Engineer: The target is an XRE family transcriptional regulator from Streptococcus, possibly just one domain of it. The site spans helices, strands and loops, with hydrophobic residues flanked by acidic ones.

Target sequence: MIEVLSKQEILNLLTNNSRYQISKVTGISEQTLSNYVKGRTDVGNMSYNNAIKLTQYAKENEVETMKHTEQEILDIIKNMELEPDMIDIWEDKDGDIVIAGRGENPNNLRGQEMQYIGFVDNGDVTFE

Starting nanobody: QVQLVESGGGLVQPGGSLRLSCAASGITLSYYIVGWYRQAPGKQRELVARSYSVSILRYADSVKGRFTISRDNDKSTVYLQMNSLKPEDTAVYYCNIKALWPADPGPDESWGQGTQVTVSS

Modelled complex:
Amino acid sequence: MIEVLSKQEILNLLTNNSRYQISKVTGISEQTLSNYVKGRTDVGNMSYNNAIKLTQYAKENEVETMKHTEQEILDIIKNMELEPDMIDIWEDKDGDIVIAGRGENPNNLRGQEMQYIGFVDNGDVTFE
Amino acid sequence: QVQLVESGGGLVQPGGSLRLSCAASGITLSYYIVGWYRQAPGKQRELVARSYSVSILRYADSVKGRFTISRDNDKSTVYLQMNSLKPEDTAVYYCNIKALWPADPGPDESWGQGTQVTVSS
């Protein structure tokens, strides 16, 4: 039994991932996906079939429907008592966050290559 | 040397509650993602809950609303409050830490030895 992603999980999927790639795999047009992200169409009115397709895409591609937001990144940095400046944001193979100083290479952590996904300068988070 | 020691497992009736603890000696816990995983006989280990900070928490769908992960960074301890337990929650539960910060001198990742939880009438 497939449990459909929540409305917020669908919005996170569409906001944090390539809508072109999602469209290509699911068959849902990029315009339709953009309308959900920009609020022109309510995700709650999405057909059950499209909700299933997006849910299956997230599962099969191991994409984060629970991805960290800008505010979550800042909270993690604050929890570590670090300044939110000159920080690069990386992701391990499981989708977990790794925080490194600007110019540091975290690829030795856990014996794996990390994926650079963005940075924090002067309290502002930018995702690539 | 880093040690993760789980406690609080046991035998409980369906609908009961247990509180698991994981004492994480030898590290600065705030630099770690902490998690609880479980493994039932003949099954793969699966994620139960993850804590990226005291307030950023994530749960497997099967336990949402019933389980609560928490941490006390000052005491280097991780908790899992398990309510409304079901027979399908029967498993060995493992504590896990993963470094958030590569400059930390502690381990990159570590696992506890596990604690058995059995839910049976």
């Amino acid at each position: 039994m497939i449990e459909v992603l929540s409305k917020q999980e669908i919005l996170n999927l569409l906001t944090n991932n390539s809508r072109y790639q999602i469209s290509k795999v699911t068959g849902i047009s990029e315009q339709t996906l953009s309308n959900y992200v920009k609020g022109r169409t309510d995700v709650g009115n999405m057909s059950y079939n499209n909700a299933i397709k997006l849910t299956q895409y997230a599962k099969e591609n191991e994409v984060e429907t629970m991805k960290h937001t800008e505010q979550e990144i800042l909270d993690i940095i604050k929890n570590m008592e670090l300044e939110p400046d000159m920080i690069d944001i990386w992701e391990d193979k499981d989708g977990d966050i790794v925080i490194a100083g600007r110019g540091e290479n975290p690829n030795n952590l856990r014996g794996q290559e990390m994926q650079y996904i963005g940075f924090v300068d002067n309290g502002d988070v930018t995702f690539e | 040397q880093v040690q993760l020691v789980e406690s609080g497992g046991g035998l409980v009736q369906p609908g009961g509650s247990l509180r698991l603890s994981c004492a994480a000696s030898g590290i600065t816990l705030s630099y770690y993602i902490v998690g609880w995983y479980r493994q039932a006989p003949g099954k793969q280990r699966e994620l139960v809950a993850r804590s990226y900070s005291v307030s950023i928490l994530r749960y497997a769908d099967s336990v949402k609303g019933r389980f609560t992960i928490s941490r006390d960074n000052d005491k280097s301890t991780v908790y899992l409050q398990m309510n409304s337990l079901k027979p399908e929650d029967t498993a060995v539960y493992y504590c896990n830490i993963k470094a958030l910060w590569p400059a930390d001198p502690g381990p990159d990742e570590s696992w506890g030895q596990g604690t058995q939880v059995t839910v049976s009438s």

How should I read the comparisons?

Analyst: The structures and outcomes are all computed predictions, with no experimental test behind them. Each mutant is built on and compared with the current lead, initially the starting nanobody. Numbering runs sequentially along each chain, without an antibody scheme, and changes are always in the binder.

Engineer: What does K98D do in CDR3?

Analyst: K98 forms salt bridges with target D92, D94 and D96, while lying against the like-charged R110. Reversing its charge is predicted to be strongly deleterious. No reliable binding pose emerges, probably because aspartate faces three carboxylates that repel it.

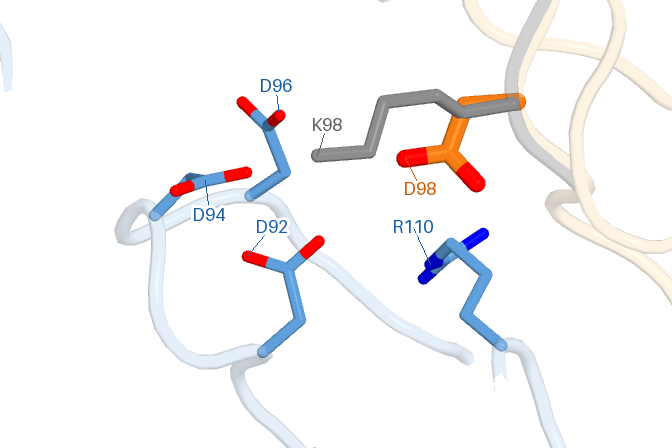
K98D overlaid on the earlier pose, with the old side chain gray, the new one orange, and target D92, D94, D96 and R110 blue. Each close-up shows one of several predicted models, with close polar atoms joined by dashes; the text counts only contacts that most of the models share.

Engineer: How about Y31L+W101R+A103L?

Analyst: Y31 in CDR1 rests on target M80. In CDR3, W101 touches target M80 and L82, and A103 has no steady partner. The combination is expected to help and becomes the current lead. The pose shifts: L31 keeps the methionine contact, R101 pairs with target E104, and L103 reaches target E104, P106 and L109. The added charge pair and nonpolar contact plausibly contribute, though their effects cannot be separated.

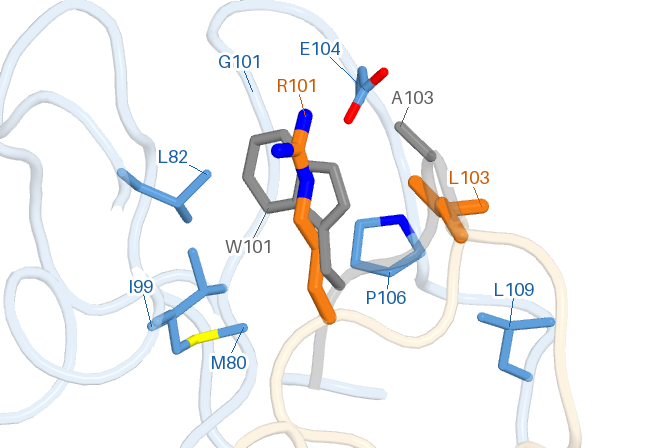
W101R and A103L beside target M80, L82, E104, P106 and L109.

Engineer: And L31F+R50I+L103W?

Analyst: The two leucines make the contacts just described, while R50 in CDR2 forms a salt bridge with target D96 and a hydrogen bond to the D94 backbone. This mutant is expected to hurt badly. Its placement is uncertain; losing a positive charge by the acidic cluster, or crowding from two aromatic side chains, could be responsible.

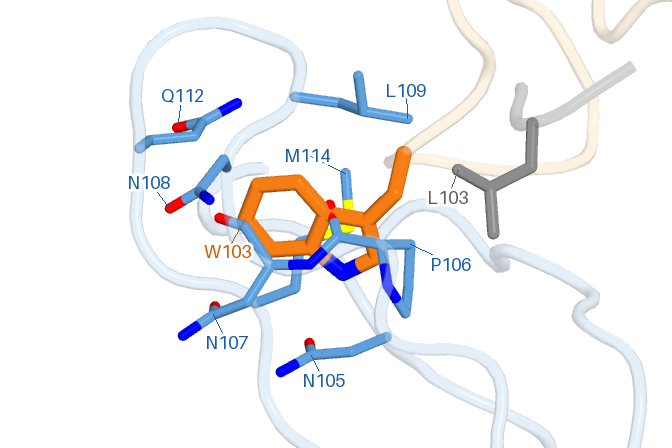
L103W overlaid on the earlier pose, near target P106, N108 and L109.

Engineer: What happens with I56R+P102L+D108W?

Analyst: I56 in CDR2 lies against target E72 and I76. In CDR3, P102 touches target V98 and L109, and D108 engages target R110 through a salt bridge and a bond to its backbone. The set is predicted to be highly deleterious, with no dependable pose. It may both disturb the loop's shape and remove a useful charge pair.

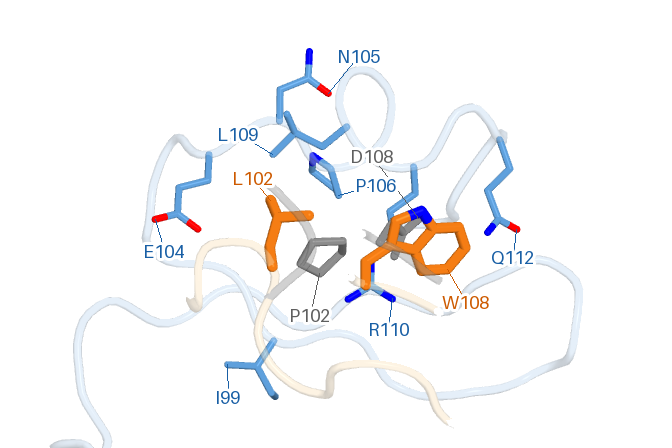
P102L and D108W with target I99, P106, L109 and R110.

Engineer: What about R50A+Y52F+L100G?

Analyst: R50 and its CDR2 neighbour Y52 both bond to target D96, and Y52 also contacts target H68, I76 and I97. L100 in CDR3 covers target I76 and M80 and pairs backbones with I99. These changes are expected to hurt severely. The complex is poorly defined, perhaps because polar anchors and hydrophobic packing disappear together.

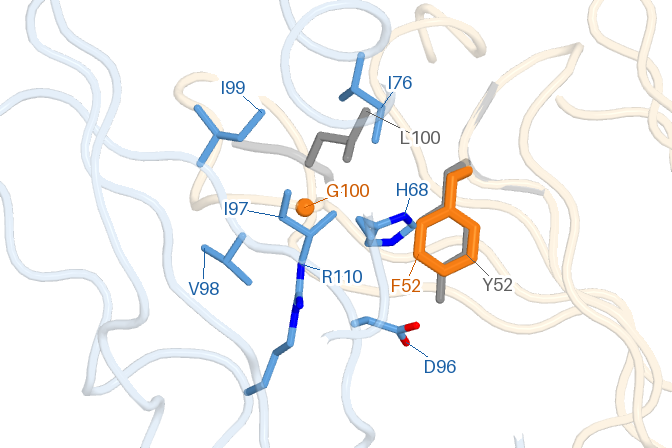
Y52F and L100G overlaid on the earlier pose, with target H68, I76, D96 and I99.

Engineer: How does I33T+R58L+D108N fare?

Analyst: I33 in CDR1 touches target D96 and I97. R58 in CDR2 pairs with target E72 and bonds to the K67 backbone, while D108 holds target R110. The mutant is predicted to be strongly deleterious. T33 has no stable contact, L58 only grazes target H68, and binder N108 stays against target R110 without a salt bridge. Losing two charge pairs is a likely cause.

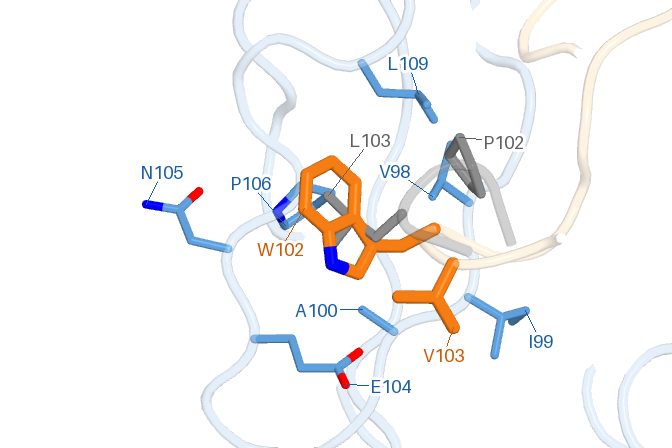
P102W and L103V with target I99, A100, E104, P106 and L109.

Engineer: Take S53D+P102W+L103V, which comes just before that mutant and starts from the same lead. What is predicted?

Analyst: S53 in CDR2 brushes target N79, P102 touches target V98 and L109, and L103 spans target E104, P106 and L109. The combination is expected to hurt. W102 bonds to the target I99 backbone and packs broadly, but V103 hardly reaches target E104, and D53 sits near target D75. Lost leucine packing or charge repulsion may outweigh the gains. For comparison, D108N acts on the neighbouring target residue, R110.

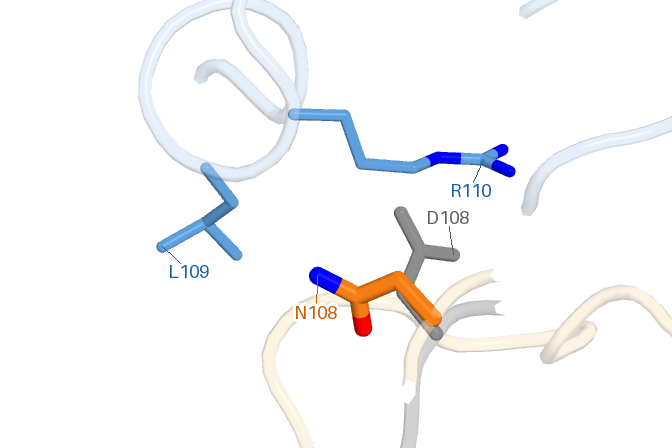
D108N beside target L109 and R110.

Engineer: What does Y52F+R58L+L103A give?

Analyst: Y52 hydrogen-bonds to target D96, R58 pairs with target E72, and L103 rests around target P106. Replacing them is expected to hurt a great deal. No convincing pose remains, possibly because a hydroxyl, a charge and a nonpolar contact are removed across the site.

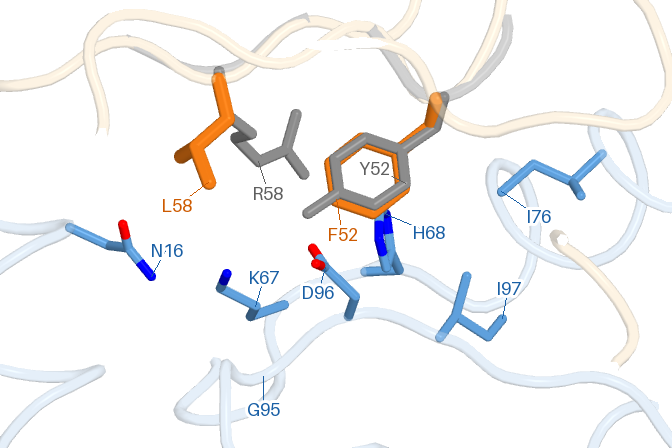
Y52F and R58L overlaid on the earlier pose, near target K67, H68, I76 and D96.

Engineer: And L31A+R58K+L100H?

Analyst: Both leucines touch target M80, L100 also meets target I76, and R58 engages target K67 and E72. This is predicted to be very deleterious, leaving the binder's position unresolved. Polar histidine may suit the hydrophobic patch poorly, alanine covers less of it, and lysine keeps arginine's charge without its hydrogen-bonding geometry.

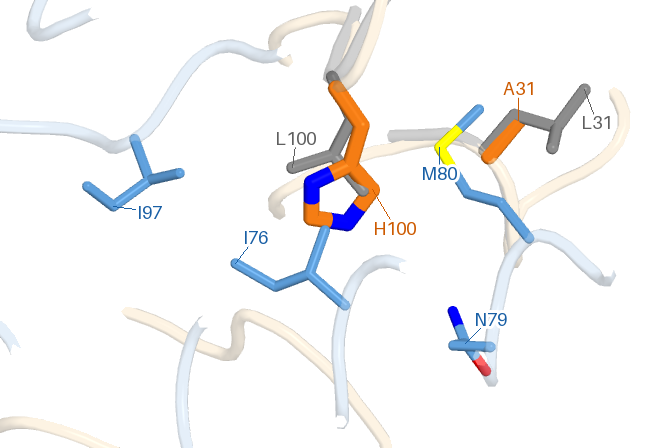
L100H and L31A with target I76, N79, M80 and I97.

Engineer: What about I33F+R50Y+S53D?

Analyst: I33 contacts target D96 and I97, R50 pairs with that same aspartate, and S53 lightly touches target N79. The trio is expected to hurt greatly. There is no trustworthy pose to inspect, but making the binder more negative against an acidic surface is a plausible cause.

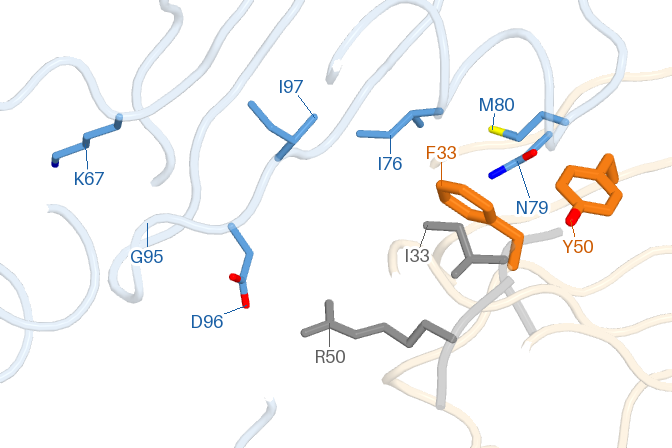
I33F and R50Y near target G95, D96 and I97.

Engineer: How does I33M+R50Y+L100F compare?

Analyst: I33 and R50 meet at target D96, and L100 sits on target I76 and M80. This mutant is also predicted to be severely deleterious, with no settled arrangement. It again removes the R50 charge, although a poor fit of methionine or phenylalanine could matter too.

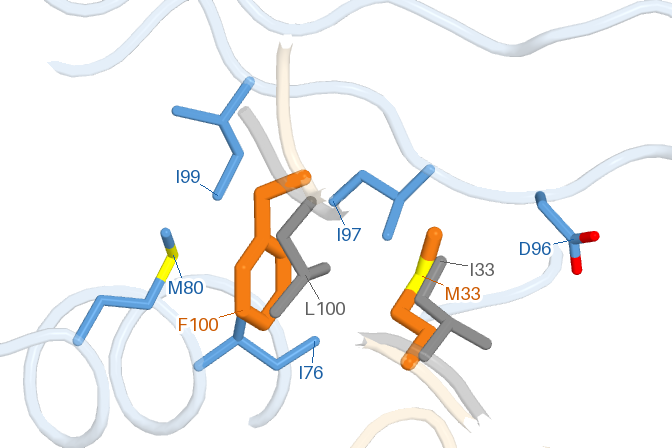
L100F and I33M overlaid on the earlier pose, with target I76, M80, D96 and I97.

Engineer: What does I56V do alone?

Analyst: I56 lies against target E72 and I76. Removing one methyl group is predicted to be beneficial, and this becomes the current lead. Valine keeps both contacts. Binder S30 gains a backbone hydrogen bond to target N79, and S53 settles against target I76 and N79, while binder I33 and R50 lose some contacts. The smaller residue may let the loops sit closer to the helix.

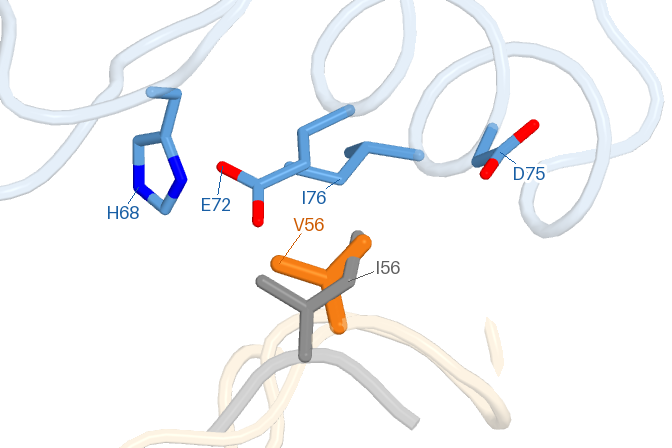
I56V with target H68, E72, D75 and I76.

Engineer: And S55T+V56L+R101K?

Analyst: S55 in CDR2 skims target D75, and V56 touches target E72 and I76. R101 lies along target M80 and I99 and pairs with E104. Together the changes are expected to hurt substantially. T55 has no steady partner, L56 keeps valine's contacts, and K101 adds target L82 but loses the salt bridge. That loss, or extra bulk beside the helix, may explain it.

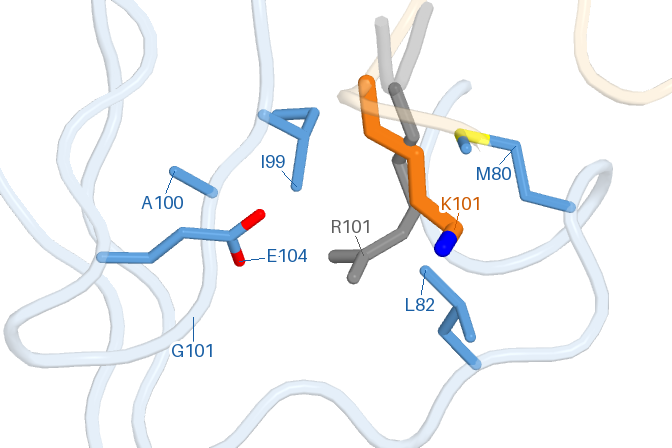
R101K among target M80, L82, I99 and E104.

Engineer: What happens with R58Y+L103P+D108K?

Analyst: R58 bonds to target K67, H68 and E72, L103 covers the area around target P106, and D108 pairs with target R110. The result is predicted to be strongly deleterious. No clear pose forms, perhaps because two salt bridges go and lysine would face a positive arginine.

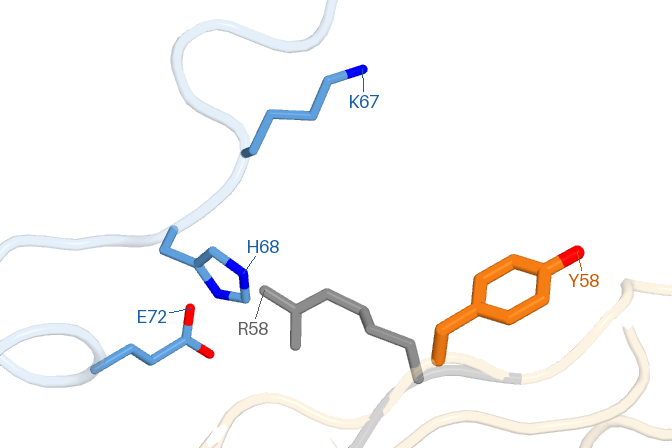
R58Y overlaid on the earlier pose, beside target K67, H68 and E72.

Engineer: How about Y52H+S55N+R101K?

Analyst: Y52 contacts target H68, I76, I97 and D96, S55 just reaches target D75, and R101 pairs with target E104. This mutant is expected to hurt. H52 keeps the bond to target D96 and N55 adds one to target D75, but H52 no longer touches target H68 and K101 lacks the salt bridge. The new hydrogen bonding apparently fails to compensate.

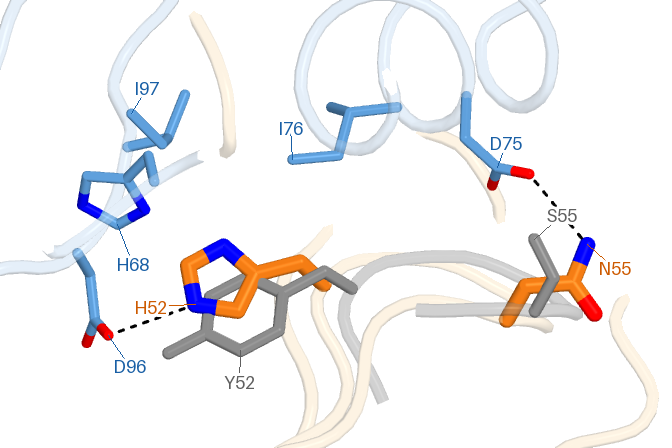
Y52H and S55N with target H68, D75, I76, D96 and I97.

Engineer: What does S30N+V54P+D104P do?

Analyst: S30 in CDR1 and V54 in CDR2 both make backbone hydrogen bonds to target N79, while D104 in CDR3 has no lasting contact. The set is expected to help and becomes the current lead. N30 keeps its bond, adds another to the target N79 backbone and rests against that residue. P54 trades its bond for packing there, and P104 reaches target L109. The prolines may stiffen the loops, and shedding an acid may suit this surface, but no change is isolated.

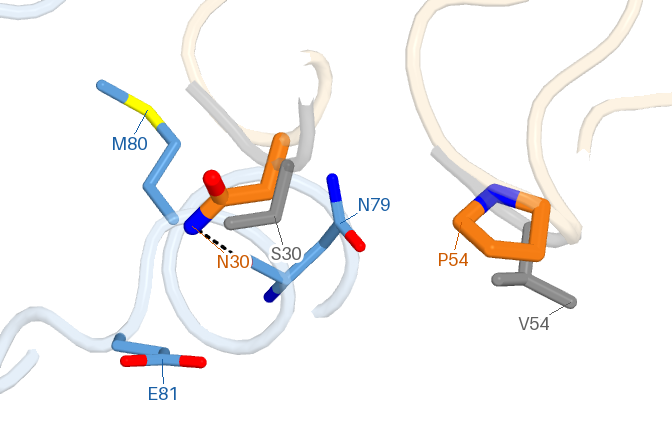
S30N and V54P near target N79, M80 and E81.

Engineer: And K98A+L100M+P102Y?

Analyst: K98 bridges target D92, D94 and D96, and L100 covers target I76 and M80. P102 now touches target V98, A100, E104 and P106. This mutant is predicted to be highly deleterious. M100 keeps leucine's contacts and adds target I97, and Y102 pairs backbones with target I99, yet A98 touches only target R110. The three missing salt bridges are the likeliest cause, consistent with K98D.

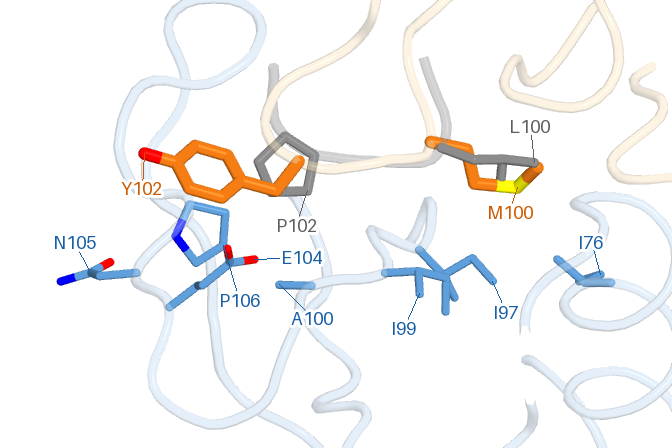
P102Y and L100M with target I76, I97, I99, E104 and P106.

Engineer: Which design comes out best overall?

Analyst: The one carrying Y31L+W101R+A103L, I56V and S30N+V54P+D104P, which together are predicted to be strongly beneficial relative to the start. Its interface is modelled with confidence.

Final sequence: QVQLVESGGGLVQPGGSLRLSCAASGITLNLYIVGWYRQAPGKQRELVARSYSPSVLRYADSVKGRFTISRDNDKSTVYLQMNSLKPEDTAVYYCNIKALRPLPPGPDESWGQGTQVTVSS

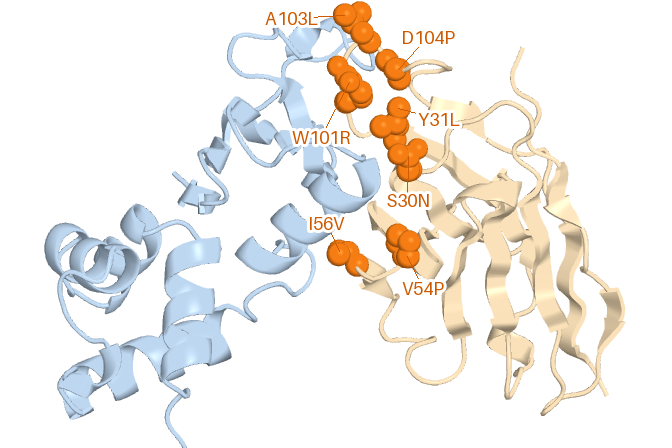
The final complex, with the target pale blue, the binder pale orange and side chains that differ from the start as orange spheres.

Engineer: So what does this target want from a binder?

Analyst: The predictions favor positive side chains facing its acids: binder K98 at target D92, D94 and D96, R50 at D96, R58 at E72, and R101 at E104. The case is clearest for K98, the only one of these changed alone. Binder D108 offers the opposite charge beside target R110.

They also favor moderately sized hydrophobic residues, with binder L31, V56 and L100 joining the Y52 ring over target I76 and M80. At the edges, binder N30 and P54 meet target N79, while P102 and P104 lie against target P106 and L109 respectively.

They disfavor stripping or reversing the paired charges. Mutants that introduce bulky aromatics or swap arginine for lysine also fare poorly, though those changes always come with others. Extra contacts do not appear to make up for lost charge pairing.